# Substitutions in a minibinder against a histidine-containing phosphotransfer protein

The target was a histidine-containing phosphotransfer protein from Pentapetalae.

Target sequence: MDADLVQMQKKLADYQNALFKEVRITQIHANLHWFSLSLSAVATGILDSQYLELHELQDESNPEFVVEVVYLFLADSEKLLDDLSRDLTQQNVEFEKAQAQAQKMKGSSCSIGAPRIKNACIEFQKFCQEKNIRGCLRYLQQMKQEFDLVKSKLKALFALEQNVVAAGGSIPKMQPIDLID

Starting binder sequence: GVKSYFRYLREKYPNLSPKQLAFLLFMQANTDEEFEEAIRVIREEVSDEKEIEEAIEVLRRIHANN

Co-folded model of the target and the binder:
Amino acid sequence: MDADLVQMQKKLADYQNALFKEVRITQIHANLHWFSLSLSAVATGILDSQYLELHELQDESNPEFVVEVVYLFLADSEKLLDDLSRDLTQQNVEFEKAQAQAQKMKGSSCSIGAPRIKNACIEFQKFCQEKNIRGCLRYLQQMKQEFDLVKSKLKALFALEQNVVAAGGSIPKMQPIDLID
Amino acid sequence: GVKSYFRYLREKYPNLSPKQLAFLLFMQANTDEEFEEAIRVIREEVSDEKEIEEAIEVLRRIHANN
């Protein structure tokens, strides 16, 4: 069992115990759902500890920072995937351009903590270097599938954040196992 | 370049701290050259030493994960 997962499960249990003593039941349920979905995303490798580090950058002066970063990532990535789909169906494929576009998505995926998208971008670039159109199309489809999965998880997390705020609470601040400082 | 993009981000997001601006600045960046230029821009554009150190640490964490 992953040490990060075990530590996160312990933190969840400690959080549950503290909340039962001091907080209303509706707020407890919203926080537990948020923690549970975050645990699932980390355990499956869809998000990693870099996503938690992104949350650590948010503060009271800009409480929408993570939402803004994620919207930029989603919008830029959707446009990039659409552009790649169009460019790879052209008669004269510009593989160097496609590789450069994928490099941008690789960087942003790494920055927000989406390693499965990052890895799909790496494979896509490899086939761009080989000028292998079949490999490029296969991994473009993989990039789309992994992007859709991350988008779905992030939307679910944001919906749970709205439930926590509506219940009169604040988004729980997770202490990432890998981030000691 | 990187300096003009940083100034654009600061104007567009006036409530962001230097470390948050550094994240946006370097979010898609990948190369050692882009990393070193981002560091130079942060040191030129931010005056508070603690804010500079925090912003550079954000750049280092992103760069190390690439």

All structures and effects on binding came from a structure prediction model, so they are presumably sensible estimates, but none was measured.

## F23→W

Binder F23, in helix 2, lay against target L54, L57, F65, V69 and S111. Predicted binding by the F23→W mutant resembled that of the starting design, which remained the current lead. The tryptophan left target V69 and reached Q50 and E53, while binder M27 lost its backbone hydrogen bonds to target S108 and S111. The site apparently had room for a larger ring but offered no net reward for it.

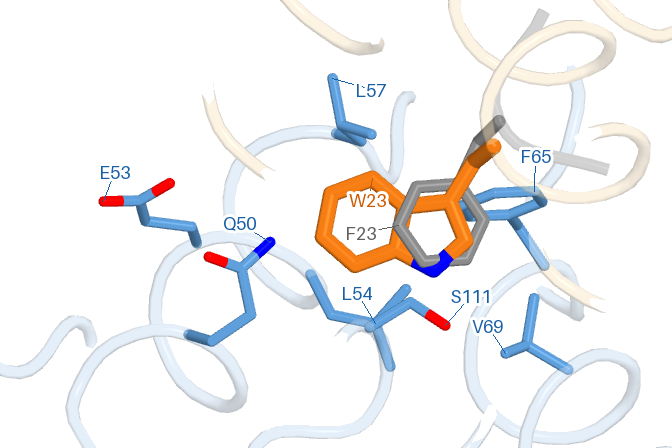
F23→W, with the old side chain in gray, the new one in orange, and target residues including L54, L57, F65 and V69 in blue. These views use one predicted model apiece and draw its polar contacts as dashes; the discussion ignores those that don't recur across predictions.

## F23→G

This substitution removed the same ring from among target L54, L57, F65 and V69. For F23→G, the model expected binding to fall. Glycine only grazed target S111, and new contacts from binder N30, T31 and I62 did not compensate. The likely cost was leaving a hydrophobic patch uncovered.

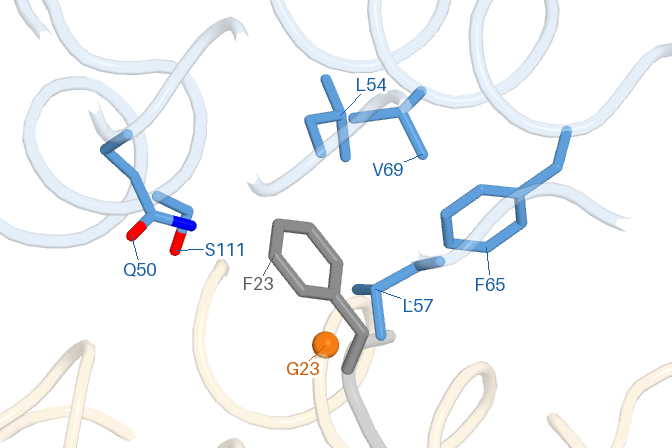
F23→G beside target L54, L57, F65, V69 and S111.

## F26→M

Binder F26, in helix 2, made only glancing contact with target S111. In predicted binding, F26→M left the binder on par with the current lead, and it was not kept. Methionine was just as marginal, which suggested that neither side chain contributed much in this background.

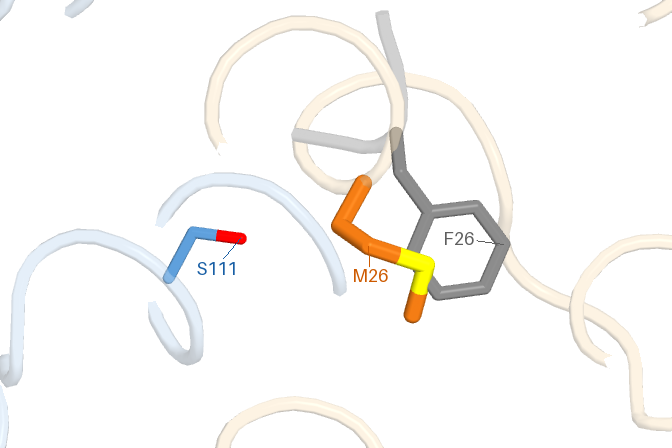
F26→M near target S111.

## Y13→I and N15→H

Both binder residues sat in a loop, Y13 brushing target L72 and N15 brushing target S61 and N62. Computed binding by the double mutant trailed that of the current lead. I13 settled against target E68, while H15 stayed as peripheral as the asparagine had been. A purely nonpolar side chain may have been a poor neighbor for the glutamate, but the two substitutions were not tested separately.

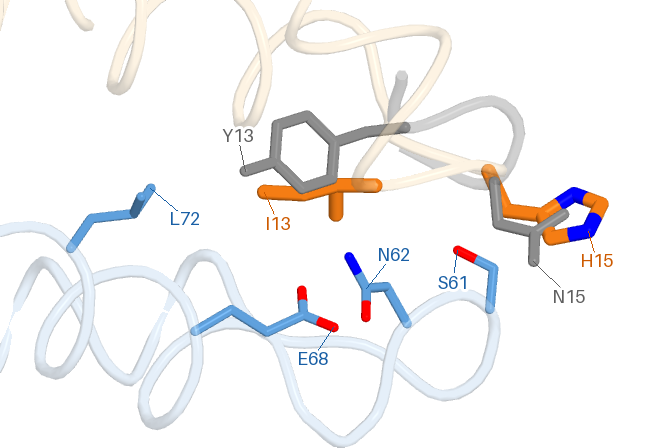
Y13→I and N15→H with target S61, N62, E68 and L72.

## Q20→I

Binder Q20, in helix 2, hydrogen-bonded to the backbone of target L57 and rested against target F65. For Q20→I, the model expected binding to fall steeply. It could not place the mutant reliably on the target, so there were no new contacts to interpret. Isoleucine cannot make that side-chain hydrogen bond, and its β-branched shape may also have fitted poorly.

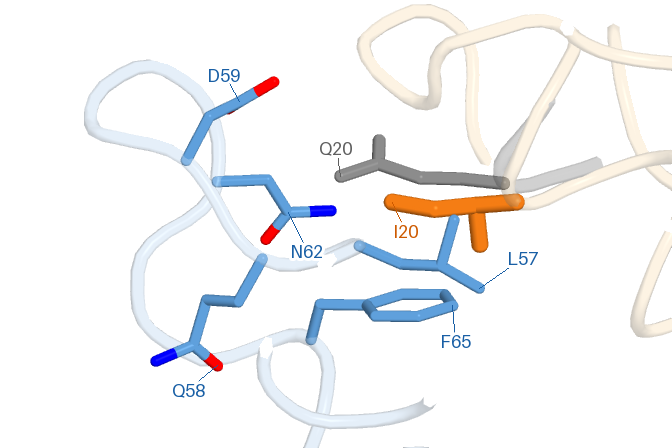
Q20→I laid onto the earlier design's pose, with target L57, D59, N62 and F65.

## N15→T and Q20→R

Binder N15 lay at the fringe of target S61 and N62, and Q20 engaged target L57 and F65. Together, N15→T and Q20→R made the binder superior in predicted binding, and this mutant became the current lead. R20 preserved the hydrogen bond to the L57 backbone, lay along target L57, N62 and F65, and formed a salt bridge with target D59. T15 hardly reached N62. Arginine's length and charge plausibly suited this acidic target loop, although its share of the gain was not isolated.

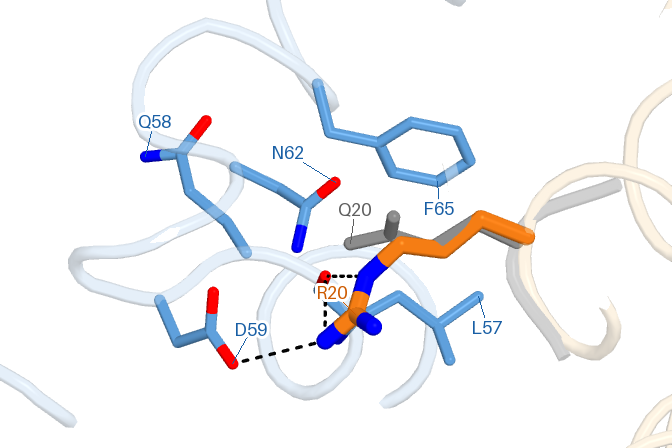
Q20→R with target L57, D59, N62 and F65.

## F23→L and M27→A

Binder F23 covered the patch around target L54, L57 and F65. One helical turn away, M27 contacted target V69, L72, F73 and S108. Predicted binding by the double mutant fell far behind that of the current lead. L23 no longer reached L57 or V69, A27 touched only S108, and binder Q28 lost a hydrogen bond to target D76. Shrinking both side chains probably hollowed out the hydrophobic center of the interface.

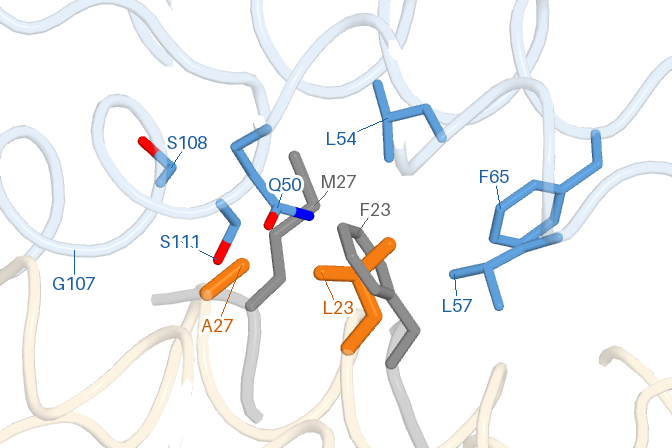
F23→L and M27→A with target L54, L57, F65, S108 and S111.

## I62→F

Binder I62, in helix 4, leaned on target S111. For I62→F, the model expected a large drop in binding. The ring met target Q50 instead, and hydrogen bonds from binder M27 to target S111 and from binder N30 to target Q103 disappeared. Phenylalanine may have been too bulky for the space beside S111, disturbing the neighboring contacts.

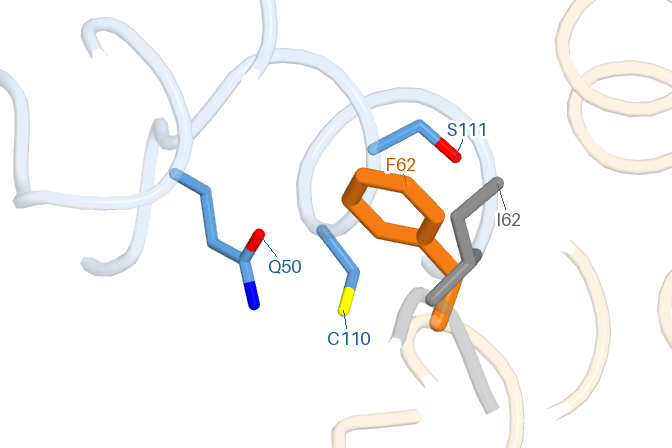
I62→F with target Q50, C110 and S111.

## T15→Y

Binder loop residue T15 scarcely touched target N62. In modelled binding, T15→Y put the binder level with the current lead, so threonine stayed. The tyrosine gained a hydrogen bond to target E68. Such a bond at the rim of an interface competes with water, which may be why it added little.

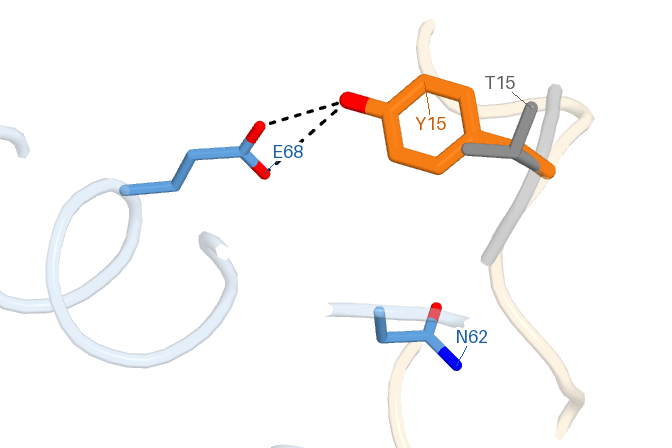
T15→Y with target N62 and E68.

## L16→Y

Binder L16, in the same loop, rested on target F65. Predicted binding by the L16→Y mutant surpassed that of the current lead, and the substitution was carried forward. Y16 contacted both F65 and N62 of the target, and binder T15 and R20 gained hydrogen bonds to N62. The larger ring seemed to seat the binder's loop more snugly against the target's.

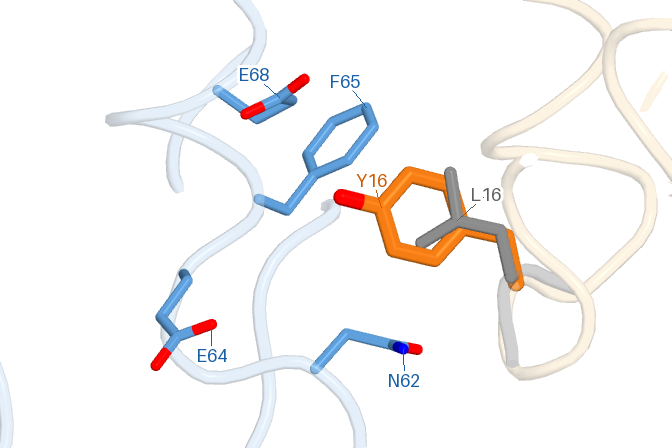
L16→Y with target N62, E64, F65 and E68.

## Q28→L and V58→S

Binder Q28, in helix 2, hydrogen-bonded to target D76 and lay against K104, while binder V58, in helix 4, contacted target L57. For this pair, the model expected binding to fall sharply. L28 only skimmed its two charged neighbors, and S58 had no lasting contact with the target. Either mismatch could have been responsible: a nonpolar side chain between charges, or a small polar one facing a leucine.

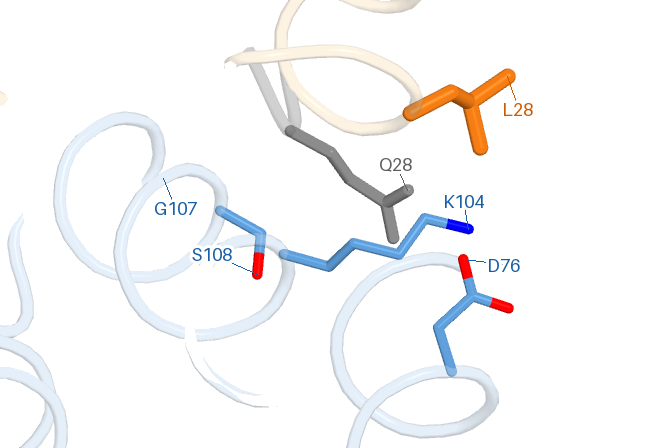
Q28→L with target D76, K104, G107 and S108.

## R20→P

Binder R20 paired with target D59, hydrogen-bonded to N62 and the L57 backbone, and touched F65. In predicted binding, R20→P left the binder comparable to the current lead, which retained arginine. Proline kept only the F65 contact, but binder T15 moved its hydrogen bonds from target N62 to S61, and binder L24 reached F65. This rearrangement may have compensated, though the contacts did not fully explain the result. The salt bridge was apparently dispensable in this background, and a missing hydrogen bond alone seemed unlikely to account for Q20→I.

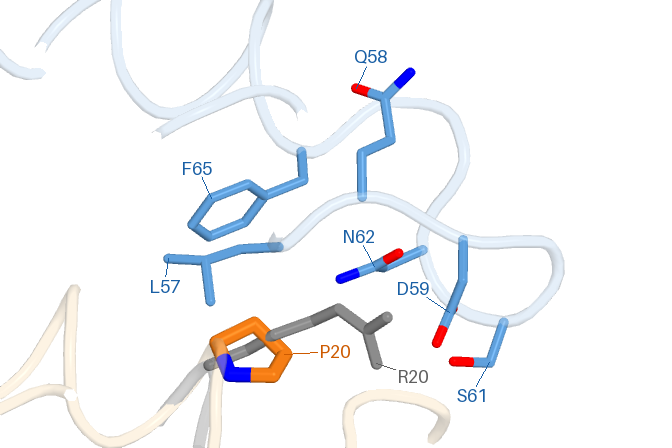
R20→P with target L57, D59, S61, N62 and F65.

## F23→H

Binder F23 still sat among target L54, L57, F65, V69 and S111. Computed binding by the F23→H mutant exceeded that of the current lead, which it replaced. Histidine kept all those neighbors and added a hydrogen bond to the S111 backbone. Binder F26, T31 and I62 gained contacts with target G107, Q103 and C110, respectively, although M27 lost its backbone hydrogen bonds to the target. The imidazole probably covered the patch much as phenylalanine had, while supplying a polar interaction that neither phenylalanine nor tryptophan made.

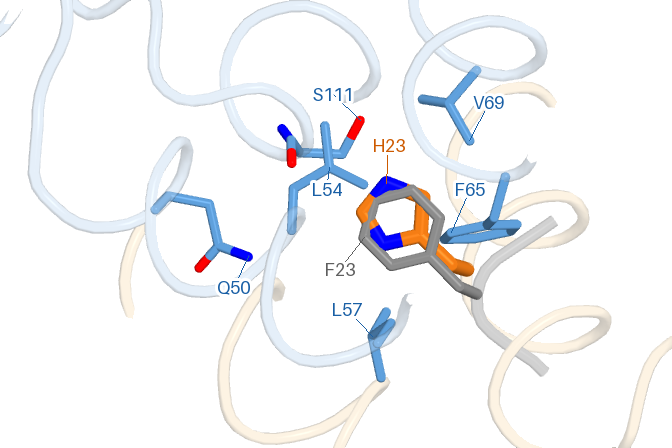
F23→H with target L54, L57, F65, V69 and S111.

## F26→L

Binder F26 now lay over target G107. In predicted binding, F26→L made the binder inferior to the current lead. Leucine found no stable contact, binder V58 parted from target L57, and binder I62 from target C110. A flat ring can lie close to a helix at a glycine, and leucine may have lacked the shape or reach to do so. The neutral F26→M result had come from a design without this G107 contact.

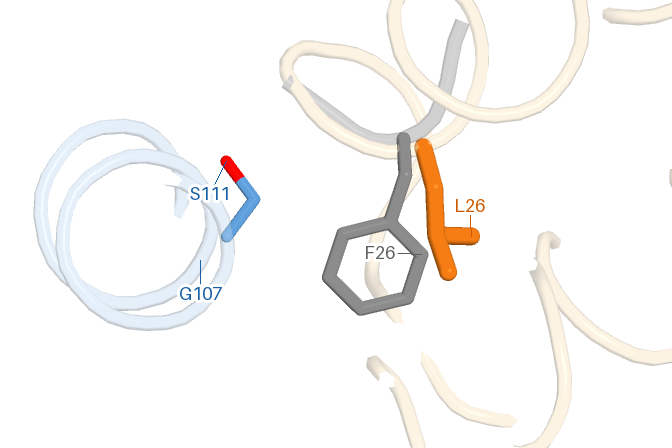
F26→L with target G107 and S111.

## L24→F and I62→A

Binder L24, in helix 2, lightly touched target V69 and L72, and binder I62 sat against target C110 and S111. Predicted binding by the double mutant trailed that of the current lead by a wide margin. F24 spread across target F65, E68, V69 and L72, but A62 lost steady contact, and binder H23 lost its contacts with target L57 and S111, including the hydrogen bond. The new ring may have displaced helix 2, or alanine may have removed support near S111; the mutant could not distinguish these possibilities.

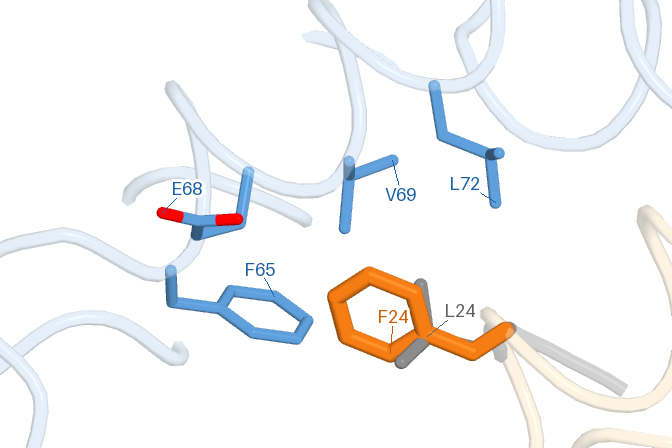
L24→F with target F65, E68, V69 and L72.

## N15→T, L16→Y, Q20→R and F23→H combined

The best design overall carried these four substitutions. Its predicted binding was far better than that of the starting design, and its interface was modelled with confidence.

Final binder sequence: GVKSYFRYLREKYPTYSPKRLAHLLFMQANTDEEFEEAIRVIREEVSDEKEIEEAIEVLRRIHANN

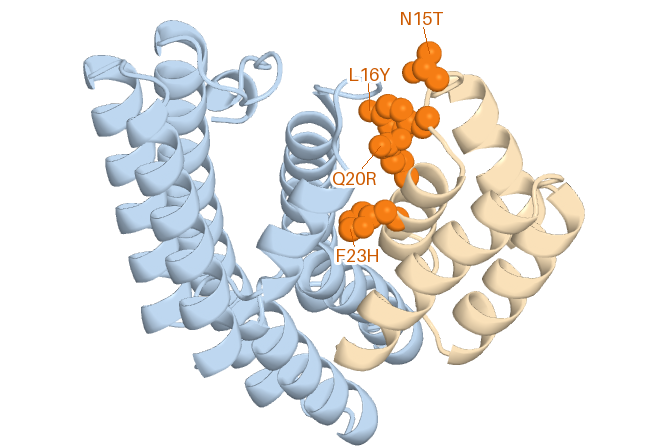
The whole final complex, with the target in pale blue, the binder in pale orange and the side chains that differ from the start as orange spheres.

The predictions favored a binder whose helix 2 covered the target's hydrophobic surface from L54 and L57 across to F65, V69, L72 and F73. Binder position 23 called for a ring, best of all a histidine that also bonded to the backbone of target S111. Beside it, the best design kept a long nonpolar side chain at 27, though M27 was never changed alone, and an aromatic ring at 26 over target G107.

Near the target's D59 to N62 loop, the model preferred tyrosine at binder position 16 and arginine at 20, the latter introduced together with T15. Proline at 20 and tyrosine at 15 were tolerated without gain. On the flanks, the favored design had polar Q28 facing target D76, and aliphatic V58 and I62 against target L57 and the C110–S111 pair, respectively.

The predictions argued against glycine at 23, isoleucine at 20, phenylalanine at 62, and leucine at 26 once the ring there had engaged the target. They also disfavored shrinking 23 and 27 together, reversing the polarity of 28 and 58 together, and pairing Y13→I with N15→H or L24→F with I62→A. New contacts elsewhere did not rescue predicted binding in mutants where position 23 lost its hold on target L57.